Interviewer: The target is the DUF2835 domain-containing protein from Halomonas.
Target sequence: MHSIDVILHLSVTECLAYYEGRYDNVRARSVDGRWVVFPAHAVQRVVGHEGVHGVFRITFTDQGRFHHIVPLNRY
Starting antibody Fv, heavy chain (HC) and light chain (LC): VH: QVQLTESGPGLVAPSQSLSITCTVSGFSPTSYYDHWVRQPPGKGLEWLVVIKKGRPDSYNSALKSRLSISKDNSKSQVFLKMNSLQTDDTAMYYCARTAPMAYWGQGTTLTVSS VL: DIELTQSPATLSVTPGDSVSLSCRASQSLGIFLHWYQQKSHESPRLLIKYAFMQASGIPSRFSGSGSGTDFTLSINSVETEDFGMYFCQQSFDKPFTFGGGTKLEIK

Modelled complex:
Amino acid sequence: MHSIDVILHLSVTECLAYYEGRYDNVRARSVDGRWVVFPAHAVQRVVGHEGVHGVFRITFTDQGRFHHIVPLNRY
Amino acid sequence: QVQLTESGPGLVAPSQSLSITCTVSGFSPTSYYDHWVRQPPGKGLEWLVVIKKGRPDSYNSALKSRLSISKDNSKSQVFLKMNSLQTDDTAMYYCARTAPMAYWGQGTTLTVSS
Amino acid sequence: DIELTQSPATLSVTPGDSVSLSCRASQSLGIFLHWYQQKSHESPRLLIKYAFMQASGIPSRFSGSGSGTDFTLSINSVETEDFGMYFCQQSFDKPFTFGGGTKLEIK
Repeated sequence: MHSIDVILHLSVTECLAYYEGRYDNVRARSVDGRWVVFPAHAVQRVVGHEGVHGVFRITFTDQGRFHHIVPLNRY
Repeated sequence: QVQLTESGPGLVAPSQSLSITCTVSGFSPTSYYDHWVRQPPGKGLEWLVVIKKGRPDSYNSALKSRLSISKDNSKSQVFLKMNSLQTDDTAMYYCARTAPMAYWGQGTTLTVSS
Repeated sequence: DIELTQSPATLSVTPGDSVSLSCRASQSLGIFLHWYQQKSHESPRLLIKYAFMQASGIPSRFSGSGSGTDFTLSINSVETEDFGMYFCQQSFDKPFTFGGGTKLEIK
């Protein structure tokens, strides 16, 4: 299991575009400055009524598949 | 304007198979989530299956072994097949489009009776 | 499968009353709870999507609230056209599921 912490700032409308299947992947900046790509359905797990804003920990399997997303800080 | 229309056999005998077609018009040619939902007479709604691309995303857990979904985007059609019909499969069958289900057909009635 | 419990099963009101319908989930859904109206002999109609967003063309007297496990559909000043069945539906996890429904009927 590997994890990376990413910063997300997405409005509700932006989140729903991913969930409704407009894009398969999300690209986000990690806390340490790298670009991270992960499945758009991960955003579904954490979206609230104001969208997704904050720092989130994404966990991947050893094969690099998305496993889990959790909020660390919400803004 | 946007329309979804179901067509099916109406009446079938137990143990036979159901085939229903949903014909969709009024949408752009992109890929959409398409659902099948049924409603037994006087009862609630039961979600059956969803497909977005050429293979199903997910099935109702209890019916998974009997359900099959496919779609033909060039003809704007979505197909439902259900095997081994029993009398309790009698219901109104709806197709619906998008996530969440914003567009619904008028439904087609299936009666499973000897 | 995620279970959705709607209450009350039947709600009898006079036009002009304001009402709230409850939907409770067996696990957290975030905002992935939707409300549908179904009148007699009609197809379901999407009213509220993502717990709180009105669907296109829906009157402002319909509103939704809640997140997680407890959700509410509110109808401010019920009109005669509002009588019928109301279903909640979750899209947080597959298989998607509906609640058992609440019947809104004239007193």
Everything said here about structure or binding is the output of computational prediction; none of it has been measured at the bench. Counting residues sequentially along each chain, trial 1 takes LC I31E + LC F92I, one substitution in CDR-L1 and one in CDR-L3. Is the double variant predicted to hold onto the target as well as before?

Designer: No, it is predicted to hold on far less well, so the starting design stays the best design so far. In that design, LC Ile31 packs on the target's Val47 and Gly48. LC Phe92 packs on the target's Arg45, and its backbone hydrogen-bonds to Gln44. The model gives no trustworthy placement for either new side chain, so the new contacts are unknown. A likely contributor is the charge that Glu31 brings to a spot where a greasy side chain had been packing, but the trial doesn't separate the two substitutions.

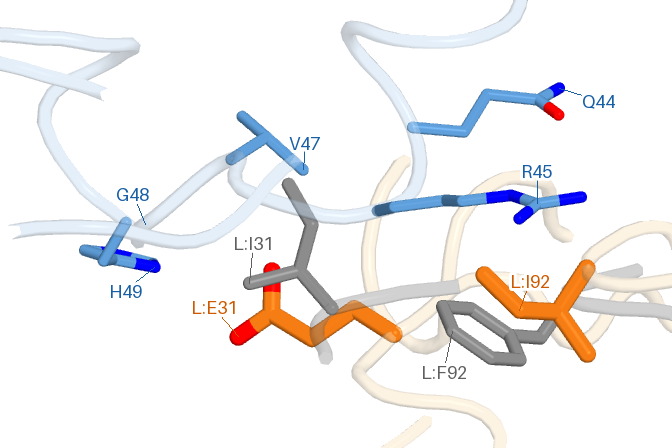
Close-up of LC I31E + LC F92I, with the old side chains in gray, the new ones in orange and the target's Gln44, Arg45, Val47, Gly48 and His49 in blue. Here and below, any dashes link polar atoms that lie close in one sampled model; the text goes by what most predictions agree on, which may be fewer bonds.

Interviewer: Trial 2 returns to the starting design and makes LC F32L + LC Y50V, in CDR-L1 and CDR-L2. For predicted binding to the target, is that an upgrade or a downgrade?

Designer: Neither; it is predicted to be a sideways move, and it isn't carried forward. LC Phe32 packs on the target's Tyr19, Gln44 and Val47; Leu32 keeps the last two. LC Tyr50 packs on the target's Leu16 and Tyr19 and hydrogen-bonds to Glu20, while Val50 keeps only Leu16. The backbone hydrogen bonds from LC Ser91 and LC Phe92 disappear too. In return, HC Tyr33 gains packing on Gly21, and HC Ala99 and HC Pro100 reach Tyr19. Those gains may offset the losses, since both new side chains are still greasy.

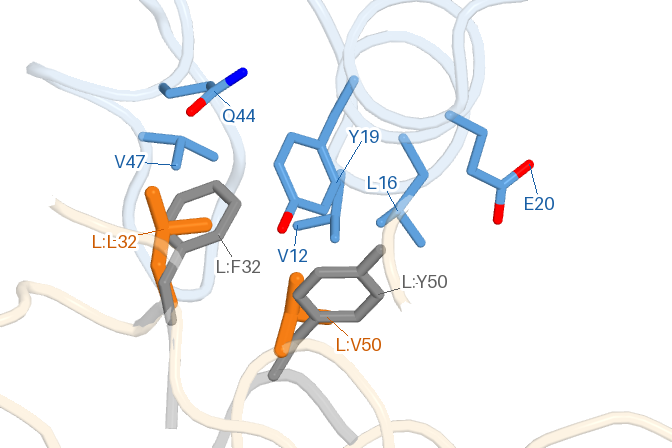
Close-up of LC F32L + LC Y50V beside the target's Val12, Leu16, Tyr19, Glu20, Gln44 and Val47.

Interviewer: Trial 3 pairs two CDR-L2 substitutions, LC Y50F + LC M53V. Is predicted binding to the target worse or better with them?

Designer: Worse, by prediction, so the starting design remains the one to beat. LC Tyr50 is the residue that packs on Leu16 and Tyr19 and hydrogen-bonds to Glu20, and LC Met53 also packs on Leu16. Neither replacement is placed reliably. Phe50 cannot make the tyrosine's side-chain hydrogen bond, but neither could Val50 in trial 2, which came out level, so that loss alone doesn't explain the drop. Val53 is shorter than methionine and may fill less space against Leu16.

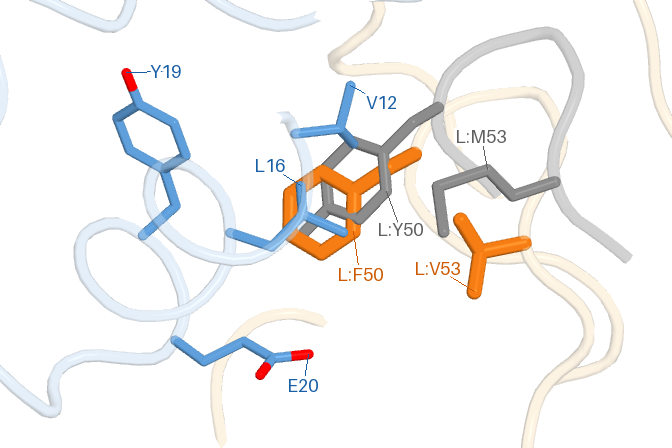
Close-up of LC Y50F + LC M53V beside the target's Val12, Leu16, Tyr19 and Glu20.

Interviewer: Trial 4 tries LC I31Y + LC D93E, in CDR-L1 and CDR-L3. If they went into the binder, would the complex be predicted more or less stable?

Designer: Less stable, according to the prediction, and the best design so far is unchanged. LC Ile31 had been packing on the target's Val47 and Gly48, and LC Asp93 had been forming a salt bridge with Arg45. The pose is too uncertain to say what either replacement touches. Glu93 keeps the negative charge but is longer, and Tyr31 is much bulkier than isoleucine. Either change of size could disturb the fit; the trial can't say which matters.

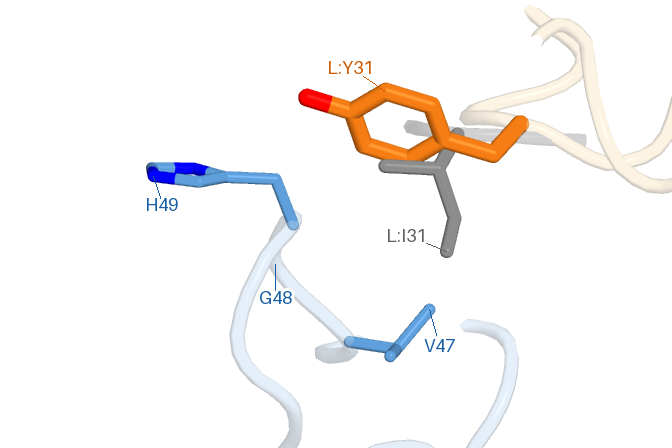
Close-up of LC I31Y beside the target's Val47, Gly48 and His49.

Interviewer: Trial 5 spans both chains with HC Y33F + LC Y50D, in CDR-H1 and CDR-L2. Is this variant predicted to hold onto the target as well as before?

Designer: No, the prediction has it holding on far less well, and neither substitution is kept. HC Tyr33 packs on the target's Glu20, the same residue that LC Tyr50 hydrogen-bonds to while packing on Leu16 and Tyr19. The new contacts can't be read with confidence. Asp50 probably hurts, because it puts a negative charge near the negatively charged Glu20 and gives up a large aromatic ring. The part played by Phe33 stays open.

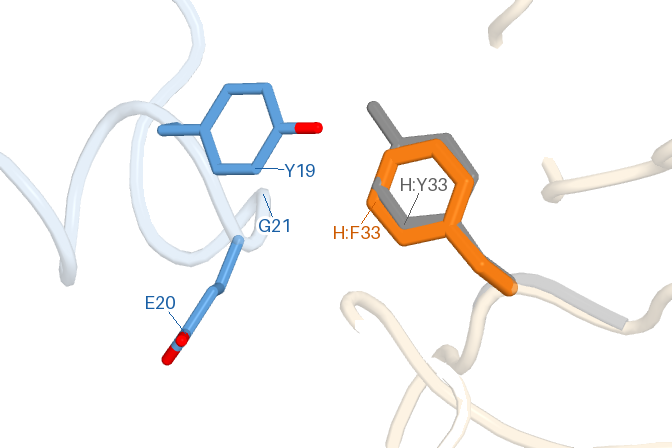
HC Y33F laid onto the earlier design's pose, beside the target's Tyr19, Glu20 and Gly21.

Interviewer: Trial 6 makes HC K52S + LC F92L, in CDR-H2 and CDR-L3. For predicted binding, an upgrade or a downgrade?

Designer: Neither; the predicted binding is about level, and the starting design is retained. HC Lys52 packs on the target's Gly21 and its side chain hydrogen-bonds to that residue's backbone. Ser52 makes no lasting contact. Leu92 packs on Gln44, but the packing on Arg45 and the backbone hydrogen bonds to Gln44 from LC 92 and LC Ser91 are gone. The level result suggests that none of these contacts is decisive in this setting.

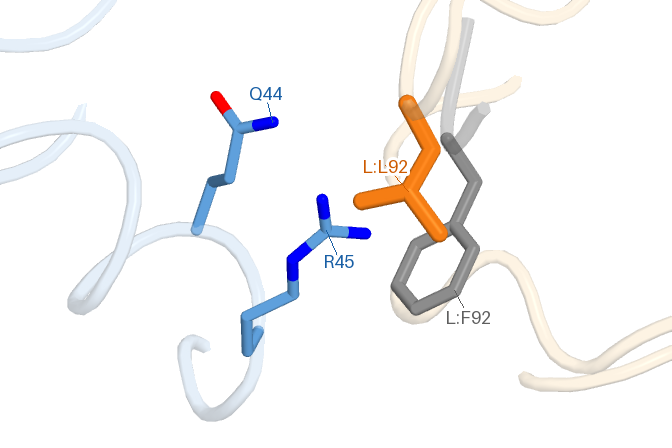
Close-up of LC F92L beside the target's Gln44 and Arg45.

Interviewer: Trial 7 has HC K52Q + LC F32W, in CDR-H2 and CDR-L1. Is predicted binding worse or better?

Designer: Worse in the prediction, so nothing is carried forward. The lysine's contacts with Gly21 and the phenylalanine's packing on Tyr19, Gln44 and Val47 are the ones at stake, and the model is unsure where both new side chains go. Since losing Lys52 was tolerated in trial 6, the larger Trp32 is the likelier problem, perhaps through crowding. That remains an inference.

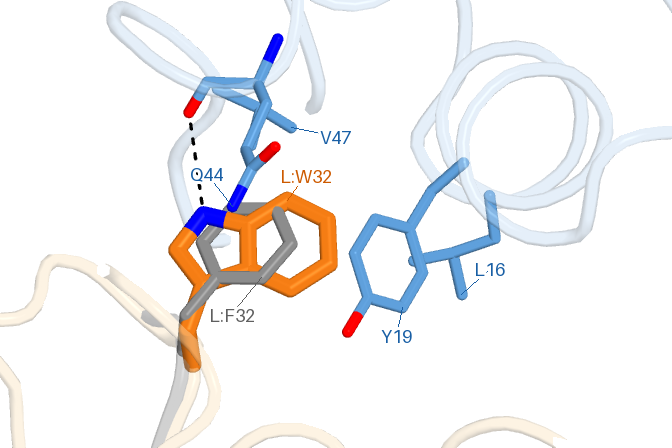
Close-up of LC F32W beside the target's Leu16, Tyr19, Gln44 and Val47.

Interviewer: Trial 8 changes two neighbors in CDR-H2, HC K52N + HC K53N. Would the complex be predicted more or less stable?

Designer: About equally stable, by prediction, and the starting design still stands. Lys52 loses its contacts with Gly21, and Lys53 loses its salt bridge with the target's Asp24. Neither asparagine makes a steady contact. The salt bridge may be worth little here, perhaps because water competes well for exposed charges.

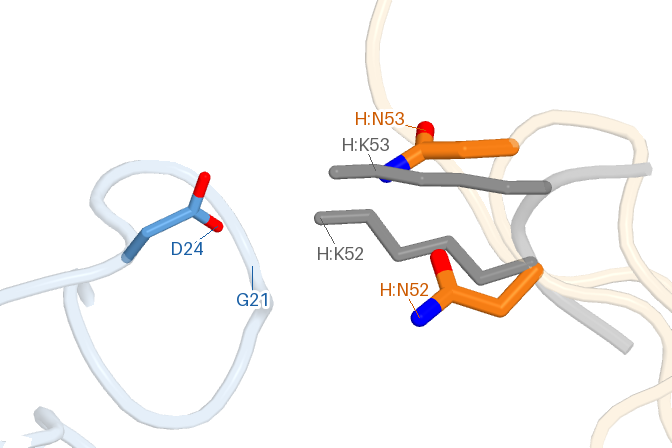
Close-up of HC K52N + HC K53N beside the target's Gly21 and Asp24.

Interviewer: Trial 9 combines HC Y33W in CDR-H1 with LC G30R in CDR-L1. Is the variant predicted to hold onto the target as well as before?

Designer: Yes, and far better, by prediction. Both substitutions are carried forward into a new best design so far. HC Trp33 still packs on Glu20, adds packing on Tyr19, and its side chain hydrogen-bonds to the backbone of Glu20. LC Gly30 had no steady contact; Arg30 packs on the target's Arg45 and Val46 and hydrogen-bonds to the backbone of Val46 and Val47. HC Lys53 gains a hydrogen bond to Gly21's backbone and HC Ala99 packs on Glu20, while HC Lys52 lets go of Gly21 and LC Ser91 loses its backbone bond to Gln44. Two larger side chains, both able to hydrogen-bond, plausibly drive the gain, but their shares can't be separated.

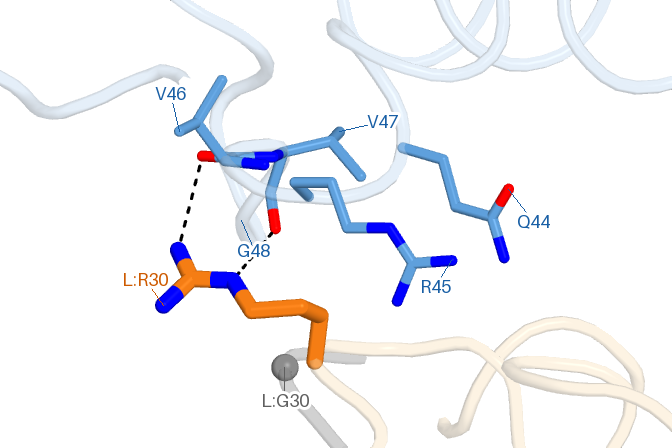
Close-up of LC G30R beside the target's Gln44, Arg45, Val46, Val47 and Gly48.

Interviewer: Trial 10 builds on that design with HC Y32N + LC F52L, in CDR-H1 and CDR-L2. Upgrade or downgrade for predicted binding?

Designer: An upgrade, in the prediction, and both substitutions join the best design so far. HC Tyr32 only grazes the target's Glu20 and Gly21, and Asn32 has no steady contact. LC Leu52 packs on His49 just as Phe52 did, and LC Ile31 now reaches His49 as well. That one added contact is a thin explanation, so the reason for the improvement remains largely unclear.

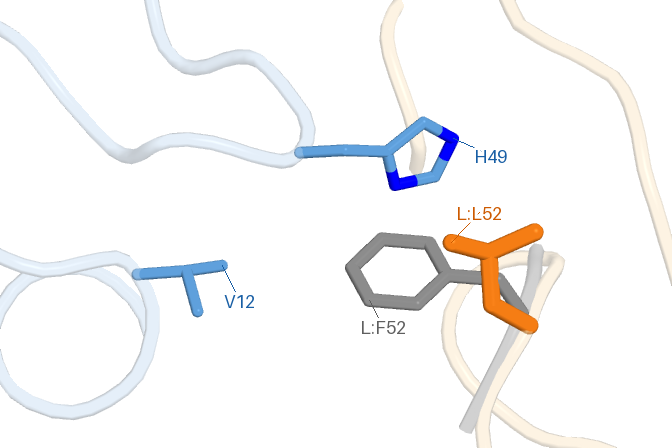
Close-up of LC F52L beside the target's Val12 and His49.

Interviewer: Trial 11 substitutes LC R30I + LC F92Y, in CDR-L1 and CDR-L3. Is predicted binding worse or better?

Designer: Far worse, the prediction says, so Arg30 and Phe92 both stay. Ile30 still packs on Arg45 but loses Val46 and the hydrogen bonds to the backbone of Val46 and Val47. Tyr92 keeps Gln44 but loses its packing and backbone hydrogen bond to Arg45, and LC Asp93 loses its salt bridge there. Isoleucine's side chain cannot hydrogen-bond, which probably accounts for part of the drop, though Tyr92 may share the blame.

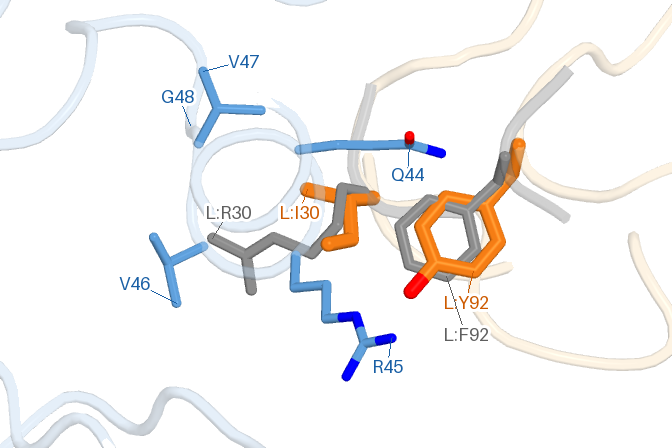
Close-up of LC R30I + LC F92Y beside the target's Gln44, Arg45, Val46, Val47 and Gly48.

Interviewer: Trial 12 makes HC K53R + LC S91Q, in CDR-H2 and CDR-L3. Would the complex be predicted more or less stable?

Designer: About equally stable, on the predicted evidence, and the best design so far is unchanged. Arg53 keeps the salt bridge with Asp24, as its positive charge would suggest, but drops the lysine's contacts with Gly21. Gln91 keeps the backbone hydrogen bond to the target's Tyr19 and loses the one made by serine's side chain. Those losses appear to cost little.

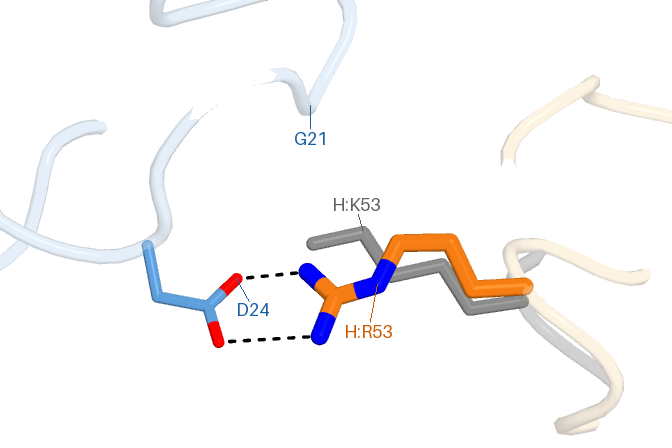
Close-up of HC K53R beside the target's Gly21 and Asp24.

Interviewer: Trial 13 has LC I31H + LC Y50M, in CDR-L1 and CDR-L2. Is it predicted to hold onto the target as well as before?

Designer: No, it is predicted to hold on far less well, and neither change is kept. LC Ile31 packs on Val47, Gly48 and His49; LC Tyr50 packs on Leu16 and Tyr19 and hydrogen-bonds to Glu20. No dependable position emerges for His31 or Met50. Histidine is more polar than isoleucine, which may suit this greasy contact poorly, but Met50 could matter as much.

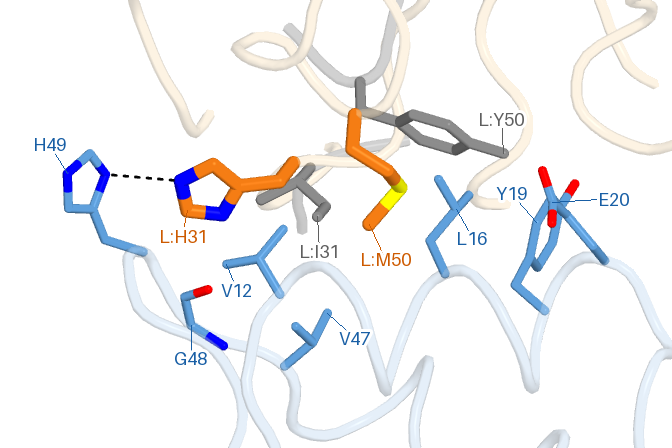
Close-up of LC I31H + LC Y50M beside the target's Val12, Leu16, Tyr19, Glu20, Val47, Gly48 and His49.

Interviewer: Trial 14 places two substitutions in CDR-L3, LC S91T + LC F92L. Upgrade or downgrade for predicted binding?

Designer: A downgrade, as predicted, so the best design so far holds. Thr91 keeps both of serine's hydrogen bonds to Tyr19. Leu92 still packs on Gln44 and Arg45 but loses the backbone hydrogen bond to Arg45, and LC Phe32 no longer packs on Leu16. These are modest changes, and Leu92 was part of a level result in trial 6, so the contacts don't fully explain the drop.

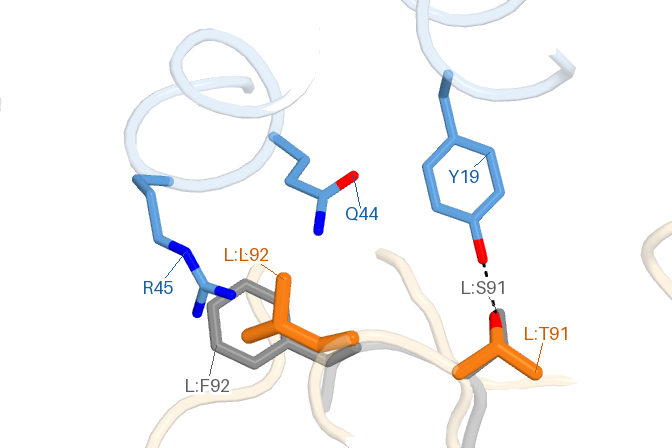
Close-up of LC S91T + LC F92L beside the target's Tyr19, Gln44 and Arg45.

Interviewer: Trial 15 tries HC K53H + LC S91L, in CDR-H2 and CDR-L3. Is predicted binding worse or better?

Designer: Neither; it is predicted to be unchanged, and the best design so far stays in place. His53 gives up the salt bridge with Asp24, but its side chain hydrogen-bonds to the backbone of Glu20 and Gly21, and it packs on Gly21 and Arg22. HC Arg55 picks up a salt bridge with Asp24, which may compensate. Leu91 keeps only the backbone hydrogen bond to Tyr19, and LC Tyr50 adds packing on Glu20.

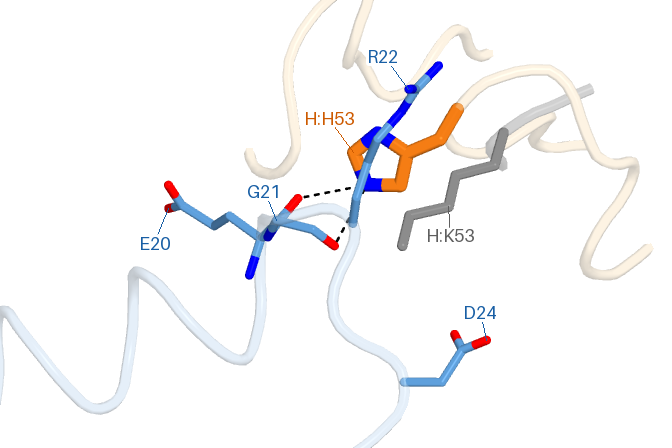
Close-up of HC K53H beside the target's Glu20, Gly21, Arg22 and Asp24.

Interviewer: Trial 16 makes LC F32D + LC F92Y, in CDR-L1 and CDR-L3. Would the complex be predicted more or less stable?

Designer: Far less stable, by prediction, and neither substitution is accepted. LC Phe32 packs on Leu16, Tyr19, Gln44 and Val47, and LC Phe92 holds Gln44 and Arg45 through packing and backbone hydrogen bonds. The prediction leaves both new side chains unresolved. A charged, smaller Asp32 is a poor match for that largely greasy surface, which likely contributes; Tyr92 can't be judged separately.

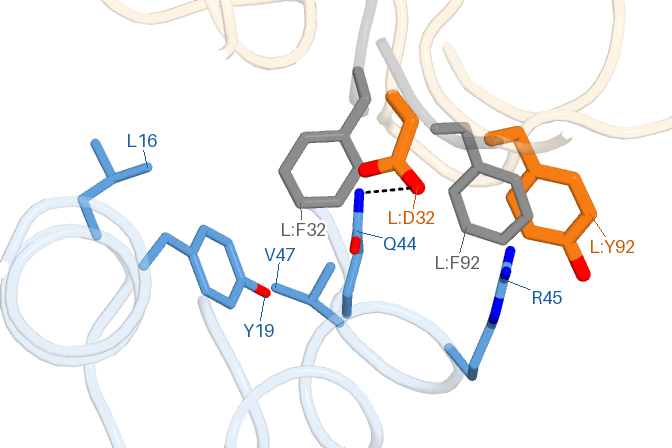
Close-up of LC F32D + LC F92Y beside the target's Leu16, Tyr19, Gln44, Arg45 and Val47.

Interviewer: Which design is the overall best?

Designer: The one from trial 10, carrying HC Y32N + HC Y33W + LC G30R + LC F52L. It is predicted to bind far better than the starting design.
Best design, HC and LC: VH: QVQLTESGPGLVAPSQSLSITCTVSGFSPTSNWDHWVRQPPGKGLEWLVVIKKGRPDSYNSALKSRLSISKDNSKSQVFLKMNSLQTDDTAMYYCARTAPMAYWGQGTTLTVSS VL: DIELTQSPATLSVTPGDSVSLSCRASQSLRIFLHWYQQKSHESPRLLIKYALMQASGIPSRFSGSGSGTDFTLSINSVETEDFGMYFCQQSFDKPFTFGGGTKLEIK

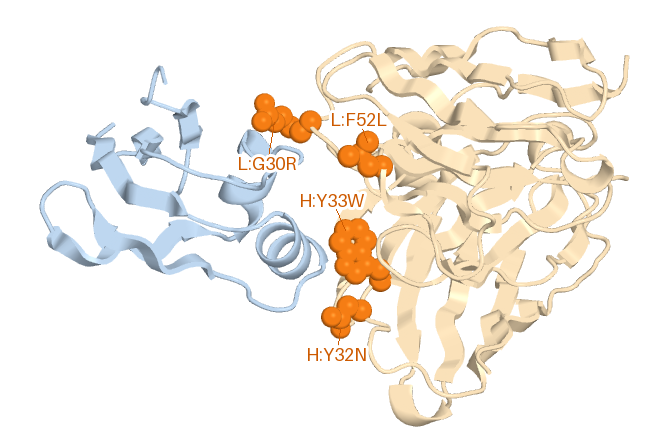
The whole complex, with the target in pale blue, the binder in pale orange and the side chains that differ from the start as orange spheres.

Interviewer: So what does this target want from a binder?

Designer: The predictions favor a light chain that does most of the gripping. At LC 32 they favor a greasy side chain against Leu16, Tyr19 and Val47: Phe is kept, Leu was level in a pair, and the pairs with Trp or Asp fell. At LC 31, Ile suits Val47, Gly48 and His49; pairs with Glu, Tyr or His all lost ground. At LC 50, Tyr is the safest choice beside Leu16, Tyr19 and Glu20, although Val was tolerated in one pair. LC Met53 adds greasy contact with Val12 and Leu16, and LC Leu52 covers His49.

Around Arg45, the predictions favor keeping LC Phe92 and LC Asp93, with LC Arg30 reaching the backbone of Val46 and Val47. On the heavy chain, Trp33 against Tyr19 and Glu20 is the favored anchor. HC 52 and 53 look forgiving, and LC 91 accepted Gln and Leu in level pairs.

What to avoid, on these predictions, is an acidic side chain at LC 31, 32 or 50: every pair containing one fell far. Because all the trials changed two residues at once, each of these lessons is a strong hint at most, not an isolated effect.